# Editing a nanobody against a carrier domain

The target is a carrier domain-containing protein from Pseudomonadota.

Target sequence: MSSTAQPPIPASGDASEQSPIEKELAVLLVNALNLEVAPEDIVPTDPLYGEGLGLDSIDILEVALEVSRRYGFQLRSDDERNQQIFQSLRTLATHVAEHRVAT

Starting nanobody, numbered sequentially along the chain: QVQLQESGGGLVQPGGSLRLSCAASGSPIRLHAVGWYRQAPGKQRELVAAIDDEGRTRYADSVKGRFTISRDNAKNTVYLQMNSLKPEDTAVYYCTALSVDVWRFYWGQGTQVTVSS

Modelled complex:
Amino acid sequence: MSSTAQPPIPASGDASEQSPIEKELAVLLVNALNLEVAPEDIVPTDPLYGEGLGLDSIDILEVALEVSRRYGFQLRSDDERNQQIFQSLRTLATHVAEHRVAT
Amino acid sequence: QVQLQESGGGLVQPGGSLRLSCAASGSPIRLHAVGWYRQAPGKQRELVAAIDDEGRTRYADSVKGRFTISRDNAKNTVYLQMNSLKPEDTAVYYCTALSVDVWRFYWGQGTQVTVSS
Repeated sequence: MSSTAQPPIPASGDASEQSPIEKELAVLLVNALNLEVAPEDIVPTDPLYGEGLGLDSIDILEVALEVSRRYGFQLRSDDERNQQIFQSLRTLATHVAEHRVAT
Repeated sequence: QVQLQESGGGLVQPGGSLRLSCAASGSPIRLHAVGWYRQAPGKQRELVAAIDDEGRTRYADSVKGRFTISRDNAKNTVYLQMNSLKPEDTAVYYCTALSVDVWRFYWGQGTQVTVSS
């Protein structure tokens, strides 16, 4: 068995560098929430909720609704991964990319 | 299982009032951020009003001064009092919630509000 079966690792060395889907989502967040930060200044690995970007629970609810509308899928209420999904711009973008392919 | 049930929609004349209710079962509503959203035909969904688990409120500019969101923890219910209704308030109104400690999302089915002469 070859050990070359690498786990799919996000570009962890690019913590401050936004991918194309992360750039798209950053614009969506800033516009939907009227954030004062420029979309390109959102650090992809920073927490969305609380510290980091400083979103509150109403902001998170609004993000969930807007992502569901834009990408055609409503998040499941019982998804055990919800906290991970909304942890950062990067984790949210990873989830969106998975659903975009499935749709 | 947590469920949200909206009620209180209907047909009302311009200048009238309605009170929407969002009754939760299965979990205390006080542990949630709760939002009322609306969607008119051909338009995007928009936030109308929200109340967080600490009682802080947020309103869309188009409804400030006319709508009031409130919470009754004893009845496990969030209300939207809608006064001075206008034809442009016509929409389906949805209650949605986020449990902030376990990160669960809950979605209502909506209640129709129609403001027409």

All structures and outcomes here are computed rather than measured, and real binding may differ.

## 1. Leu98Phe

Leu98Phe, in the nanobody's CDR3, was predicted to strengthen binding. Like the leucine, the phenylalanine rested against the target's helical residues Ser57, Ile60 and Leu61, while the nanobody's Ala33 gained contact with target Ile58. The broader ring probably covered this largely hydrophobic patch more fully. This variant became the reference, the design on which further edits were made.

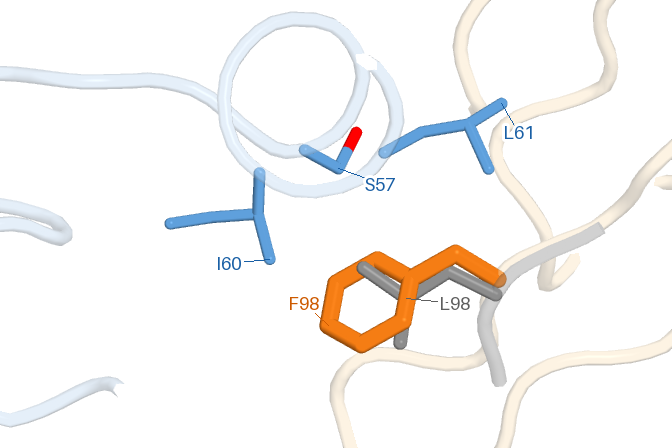
Leu98Phe beside Ser57, Ile60 and Leu61, with the old side chain gray, the new one orange and target residues blue. Each close-up shows one of several predicted models, with close polar atoms joined by dashes; the discussion ignores those that don't recur across predictions.

## 2. Phe105Val

Phe105Val, also in CDR3, ranked lower and was dropped. The phenylalanine had spanned the target's Ile60, Leu61, Ala64, Asn82 and Phe86. Valine kept only Ala64 and Phe86, and the nanobody's Trp103 lost its hold on target Ile60 and Asn82. A new backbone hydrogen bond to target Ser77 apparently could not make up for the missing ring.

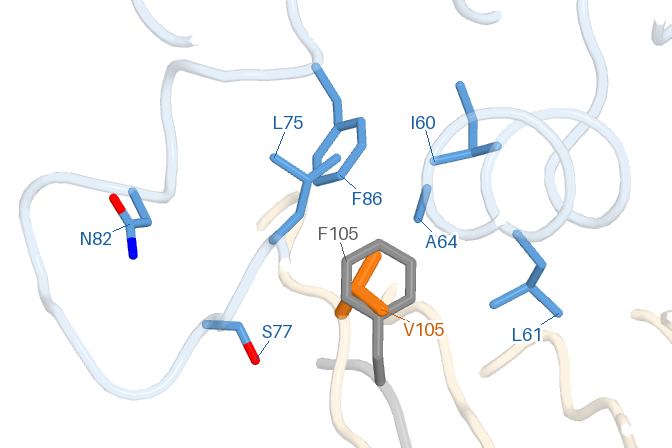
Phe105Val with target Ile60, Leu61, Ala64, Asn82 and Phe86.

## 3. Ile51Phe + Phe98Lys + Phe105Tyr

Ile51Phe + Phe98Lys + Phe105Tyr gave a poorer predicted binder and was not kept. Position 51, in CDR2, only grazed target Ile58 with either side chain. Lys98 hydrogen-bonded to target Ser57 but lost Leu61. Tyr105 formed hydrogen bonds with the backbone of target Leu75 and Ser77, giving up Ile60, Ala64, Asn82 and Phe86. Trading hydrophobic contact for polar bonds may have been the cost, though no single edit can be blamed.

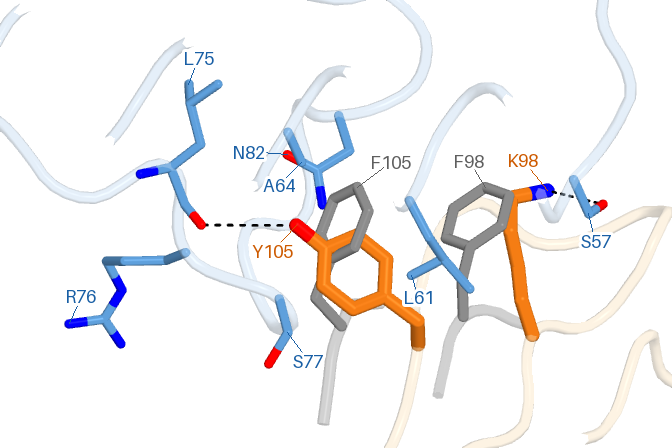
Phe105Tyr and Phe98Lys near target Ser57, Leu61, Leu75 and Ser77.

## 4. Ser99Asn

Ser99Asn left predicted binding about the same, and the reference stood. Although it adjoins Phe98 in CDR3, this position made no lasting contact with the target as either serine or asparagine.

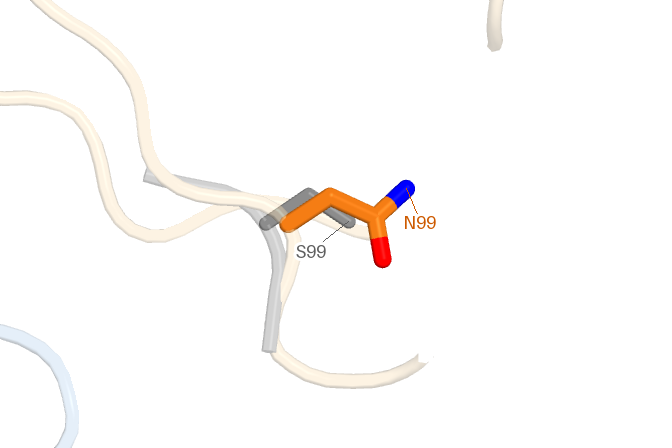
Ser99Asn, with no target residue close enough to be drawn.

## 5. Phe98Tyr

With Phe98Tyr, the design ranked far lower, so phenylalanine stayed. Tyrosine met the same target residues, Ser57, Ile60 and Leu61, but the nanobody's Trp103 lost contact with target Ile60 and Phe86. Tyrosine differs only by a hydroxyl, which may have been hard to accommodate in these hydrophobic surroundings and may have displaced the tryptophan.

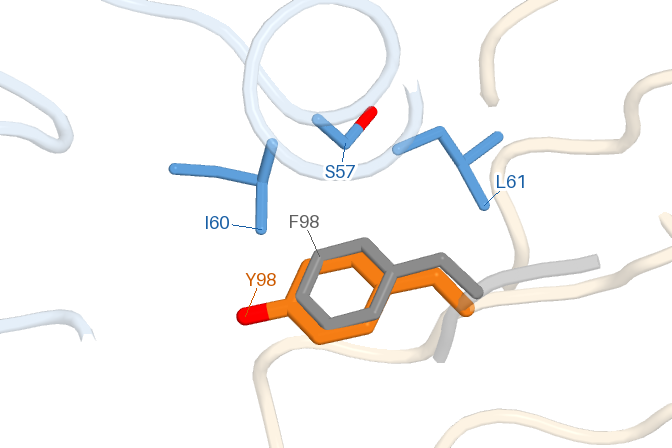
Phe98Tyr against target Ser57, Ile60 and Leu61.

## 6. Phe105Ser

Phe105Ser was predicted to weaken binding greatly and was discarded. Where the ring had reached from target Ile60 to Phe86, serine merely brushed Leu61 and Ser77. Small and polar, it probably left even more of this surface uncovered than valine had.

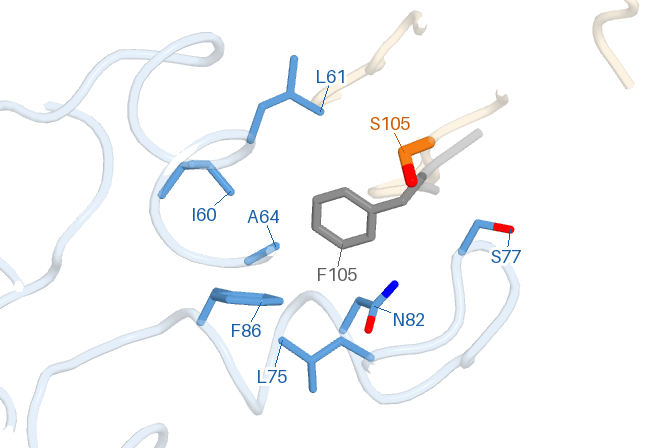
Phe105Ser with target Ile60, Leu61, Ala64, Ser77, Asn82 and Phe86.

## 7. Val100Ala

Val100Ala, in CDR3, ranked about level with the reference and was not adopted. Alanine still touched target Tyr49 but no longer reached Ser57, and the nanobody's Arg104 lost contact with target Asp78. Neither lost contact seemed to matter much.

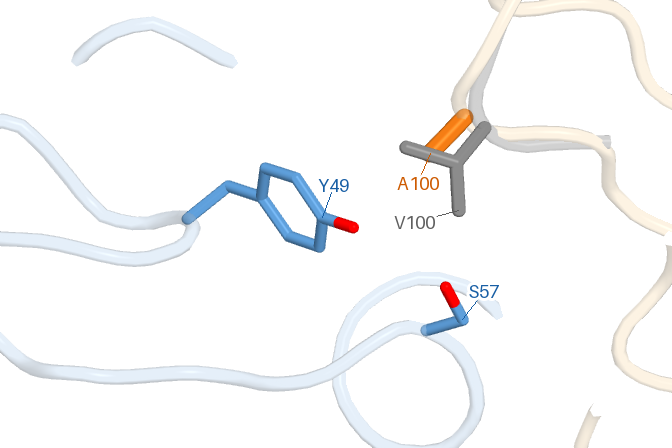
Val100Ala beside target Tyr49 and Ser57.

## 8. Gly35Ser + Val100Ala + Phe105Leu

Gly35Ser + Val100Ala + Phe105Leu ranked lower, leaving the reference in place. Ser35, in CDR1, skimmed target Ile58 and Leu61, little more than glycine had done, and Ala100 again kept only Tyr49. Leu105 held target Ala64 and Phe86 but lost Ile60, Leu61 and Asn82. Since Val100Ala alone was neutral and leucine echoed valine's losses at 105, the missing ring was the likeliest cause, although Gly35Ser could have contributed.

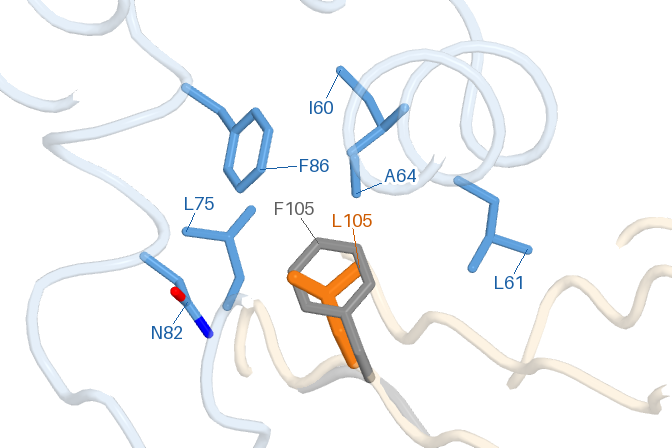
Phe105Leu with target Ile60, Leu61, Ala64, Asn82 and Phe86.

## 9. Ala50Thr + Phe98Leu + Arg104Pro

Ala50Thr + Phe98Leu + Arg104Pro made a much poorer predicted binder and was set aside. Thr50, in CDR2, touched target Ile58 as alanine had. Leu98 undid the earlier favorable edit and here missed target Leu61. Pro104 lost arginine's contacts with target Ser77 and Asp78, and its rigid backbone may have strained CDR3 between Trp103 and Phe105. The three effects could not be separated.

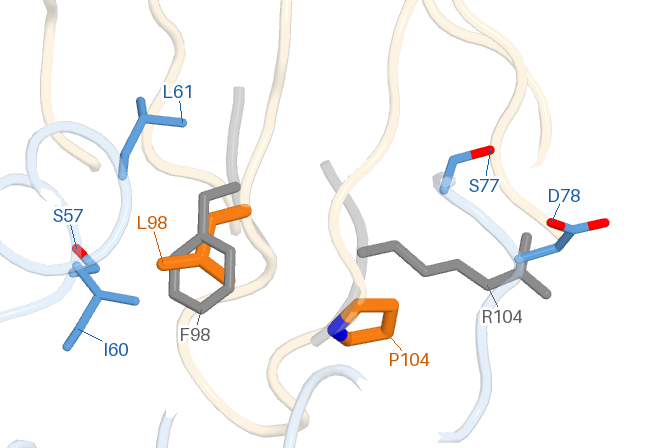
Phe98Leu and Arg104Pro with target Ser57, Ile60, Leu61, Ser77 and Asp78.

## 10. Gly35Trp + Val102Thr + Arg104Gly

Gly35Trp + Val102Thr + Arg104Gly ranked higher and became the new reference. Glycine at 35 had hardly reached target Leu61, whereas tryptophan lay against Ile58, Leu61 and Glu62 and hydrogen-bonded to the Ile58 backbone. Position 102, in CDR3, stayed clear of the target, and Gly104 exchanged arginine's contacts with target Ser77 and Asp78 for a light touch on Ser77 and Asn82. The framework's Arg45 also met target Arg69. Tryptophan filling space along the helix was an appealing explanation, but the edits came together.

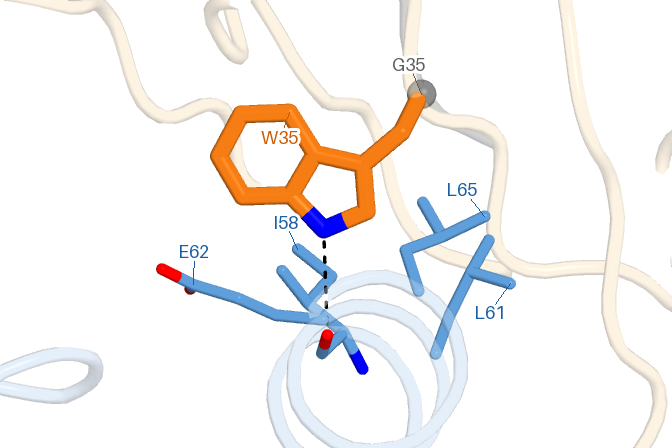
Gly35Trp against target Ile58, Leu61, Glu62 and Leu65.

## 11. Arg30Ser

Arg30Ser, in CDR1, made little difference to predicted binding and was not carried forward. Neither side chain engaged the target consistently, which may explain why the charge was dispensable.

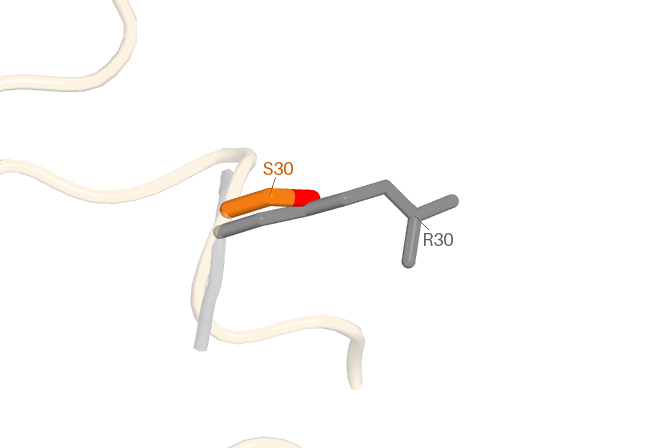
Arg30Ser, with no target residue near enough to show.

## 12. His32Asn + Trp35Gly + Gly104Arg

His32Asn + Trp35Gly + Gly104Arg ranked about the same, so the reference was unchanged. Asn32, in CDR1, made a backbone hydrogen bond to target Ser57, where histidine had no stable contact. Gly35 surrendered nearly all the tryptophan's contacts, while Arg104 returned to target Asp78. Either these gains offset the loss, or Trp35 mattered less than its contacts suggested.

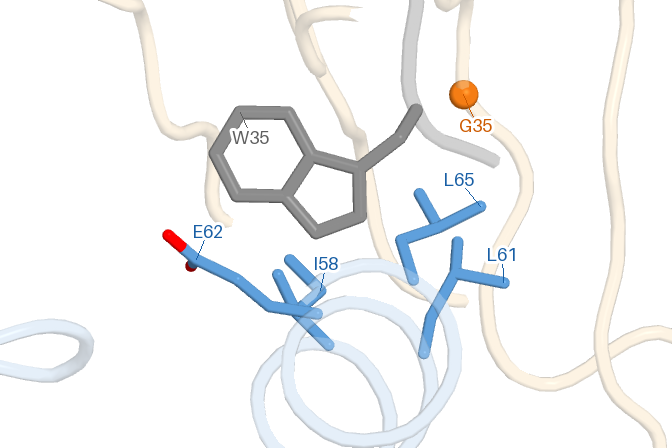
Trp35Gly with target Ile58, Leu61, Glu62 and Leu65.

## 13. Asp52Gly

Predicted binding was essentially unchanged by Asp52Gly, which was not kept. This CDR2 aspartate had leaned on target Ile58 while sitting near the like-charged Asp56. Glycine removed that repulsion but only grazed target Ser57 and Ile58. The nanobody's Arg58 lost its salt bridge to target Asp56, while its Asp53 gained a hydrogen bond to target Ser57. Gains and losses may have cancelled.

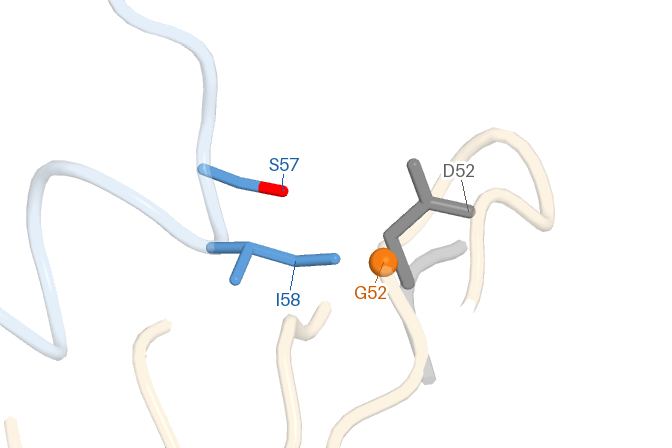
Asp52Gly beside target Ser57 and Ile58.

## 14. Ile29Val

Ile29Val was predicted to strengthen binding and became the reference. Neither residue at this CDR1 position made steady contact with the target. Nearby, the nanobody's His32 gained a backbone hydrogen bond to target Ser57 and its Ala33 reached target Leu61, though its Tyr37 and Val100 lost contact with target Leu65 and Ser57, respectively. The smaller side chain may have let CDR1 settle differently, but the contacts offered no direct explanation.

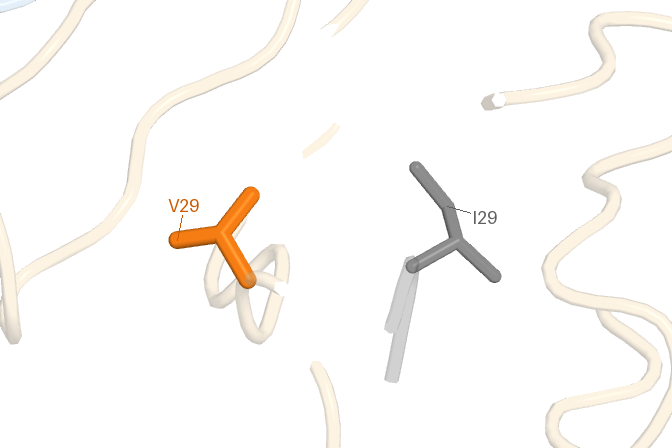
Ile29Val, with the old binder laid onto the new pose and no target residue close enough to be drawn.

## 15. His32Asn + Ala50Leu + Ile51Leu

His32Asn + Ala50Leu + Ile51Leu ranked far lower and was dropped. Each edited position kept its contact: 32 bonded to target Ser57, 50 rested on Ile58 and 51 brushed it. However, the nanobody's Trp35 lost both its packing and its hydrogen bond with target Ile58, and its Arg45 lost a hydrogen bond to the target's Leu65 backbone. Crowding by the bulkier Leu50 was plausible, but was not tested alone.

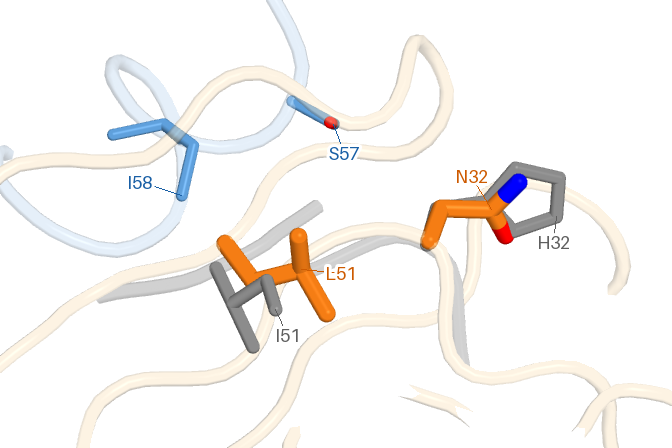
His32Asn and Ile51Leu near target Ser57 and Ile58.

## 16. Phe98Arg

Phe98Arg was a far poorer predicted binder and was rejected. The complex could not be placed with confidence, so arginine's contacts were unknown. A charged group was probably ill suited to the patch around target Ile60 and Leu61 that phenylalanine had covered.

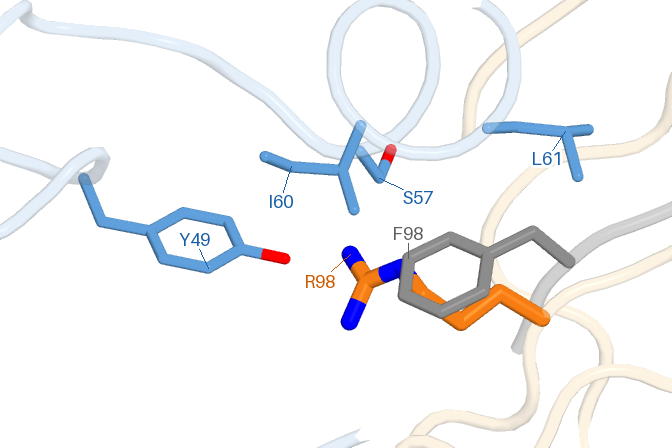
Phe98Arg with target Tyr49, Ser57, Ile60 and Leu61.

## What this target wants

The best design came from variant 14 and carried Ile29Val + Gly35Trp + Leu98Phe + Val102Thr + Arg104Gly. It ranked far higher than the start, with a confidently predicted interface.

Final sequence: QVQLQESGGGLVQPGGSLRLSCAASGSPVRLHAVWWYRQAPGKQRELVAAIDDEGRTRYADSVKGRFTISRDNAKNTVYLQMNSLKPEDTAVYYCTAFSVDTWGFYWGQGTQVTVSS

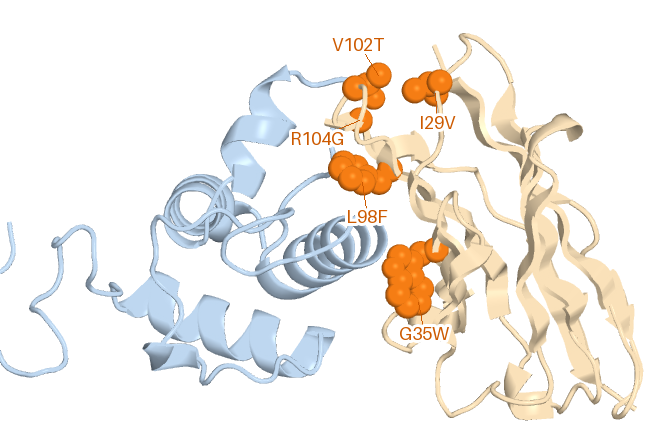
The final complex, with the target pale blue, the binder pale orange and side chains that differ from the start as orange spheres.

The predictions favored an aromatic CDR3 over the target's hydrophobic helical surface. Phe98 covered target Ser57, Ile60 and Leu61, while Phe105 spanned Ile60, Leu61, Ala64, Leu75, Asn82 and Phe86. Trp103, never edited, joined them against target Tyr49, Ile60, Asn82, Gln83 and Phe86.

Around this core, the nanobody's small Ala33 and Ala50 sat against target Ile58, and its Arg58, also unedited, formed salt bridges with target Asp56, Asp59 and Glu62. Trp35 added broad contact along the helix, although its own benefit was never isolated. Valine was favored over isoleucine at 29, while the single edits at 30, 52, 99 and 100 made little difference.

The predictions argued most clearly against replacing either phenylalanine: every smaller, hydroxyl-bearing or charged substitute at 98 or 105 came in a lower-ranked design, even when it added hydrogen bonds. Larger residues at 50 and proline at 104 also deserve caution, though they were tested only alongside other edits.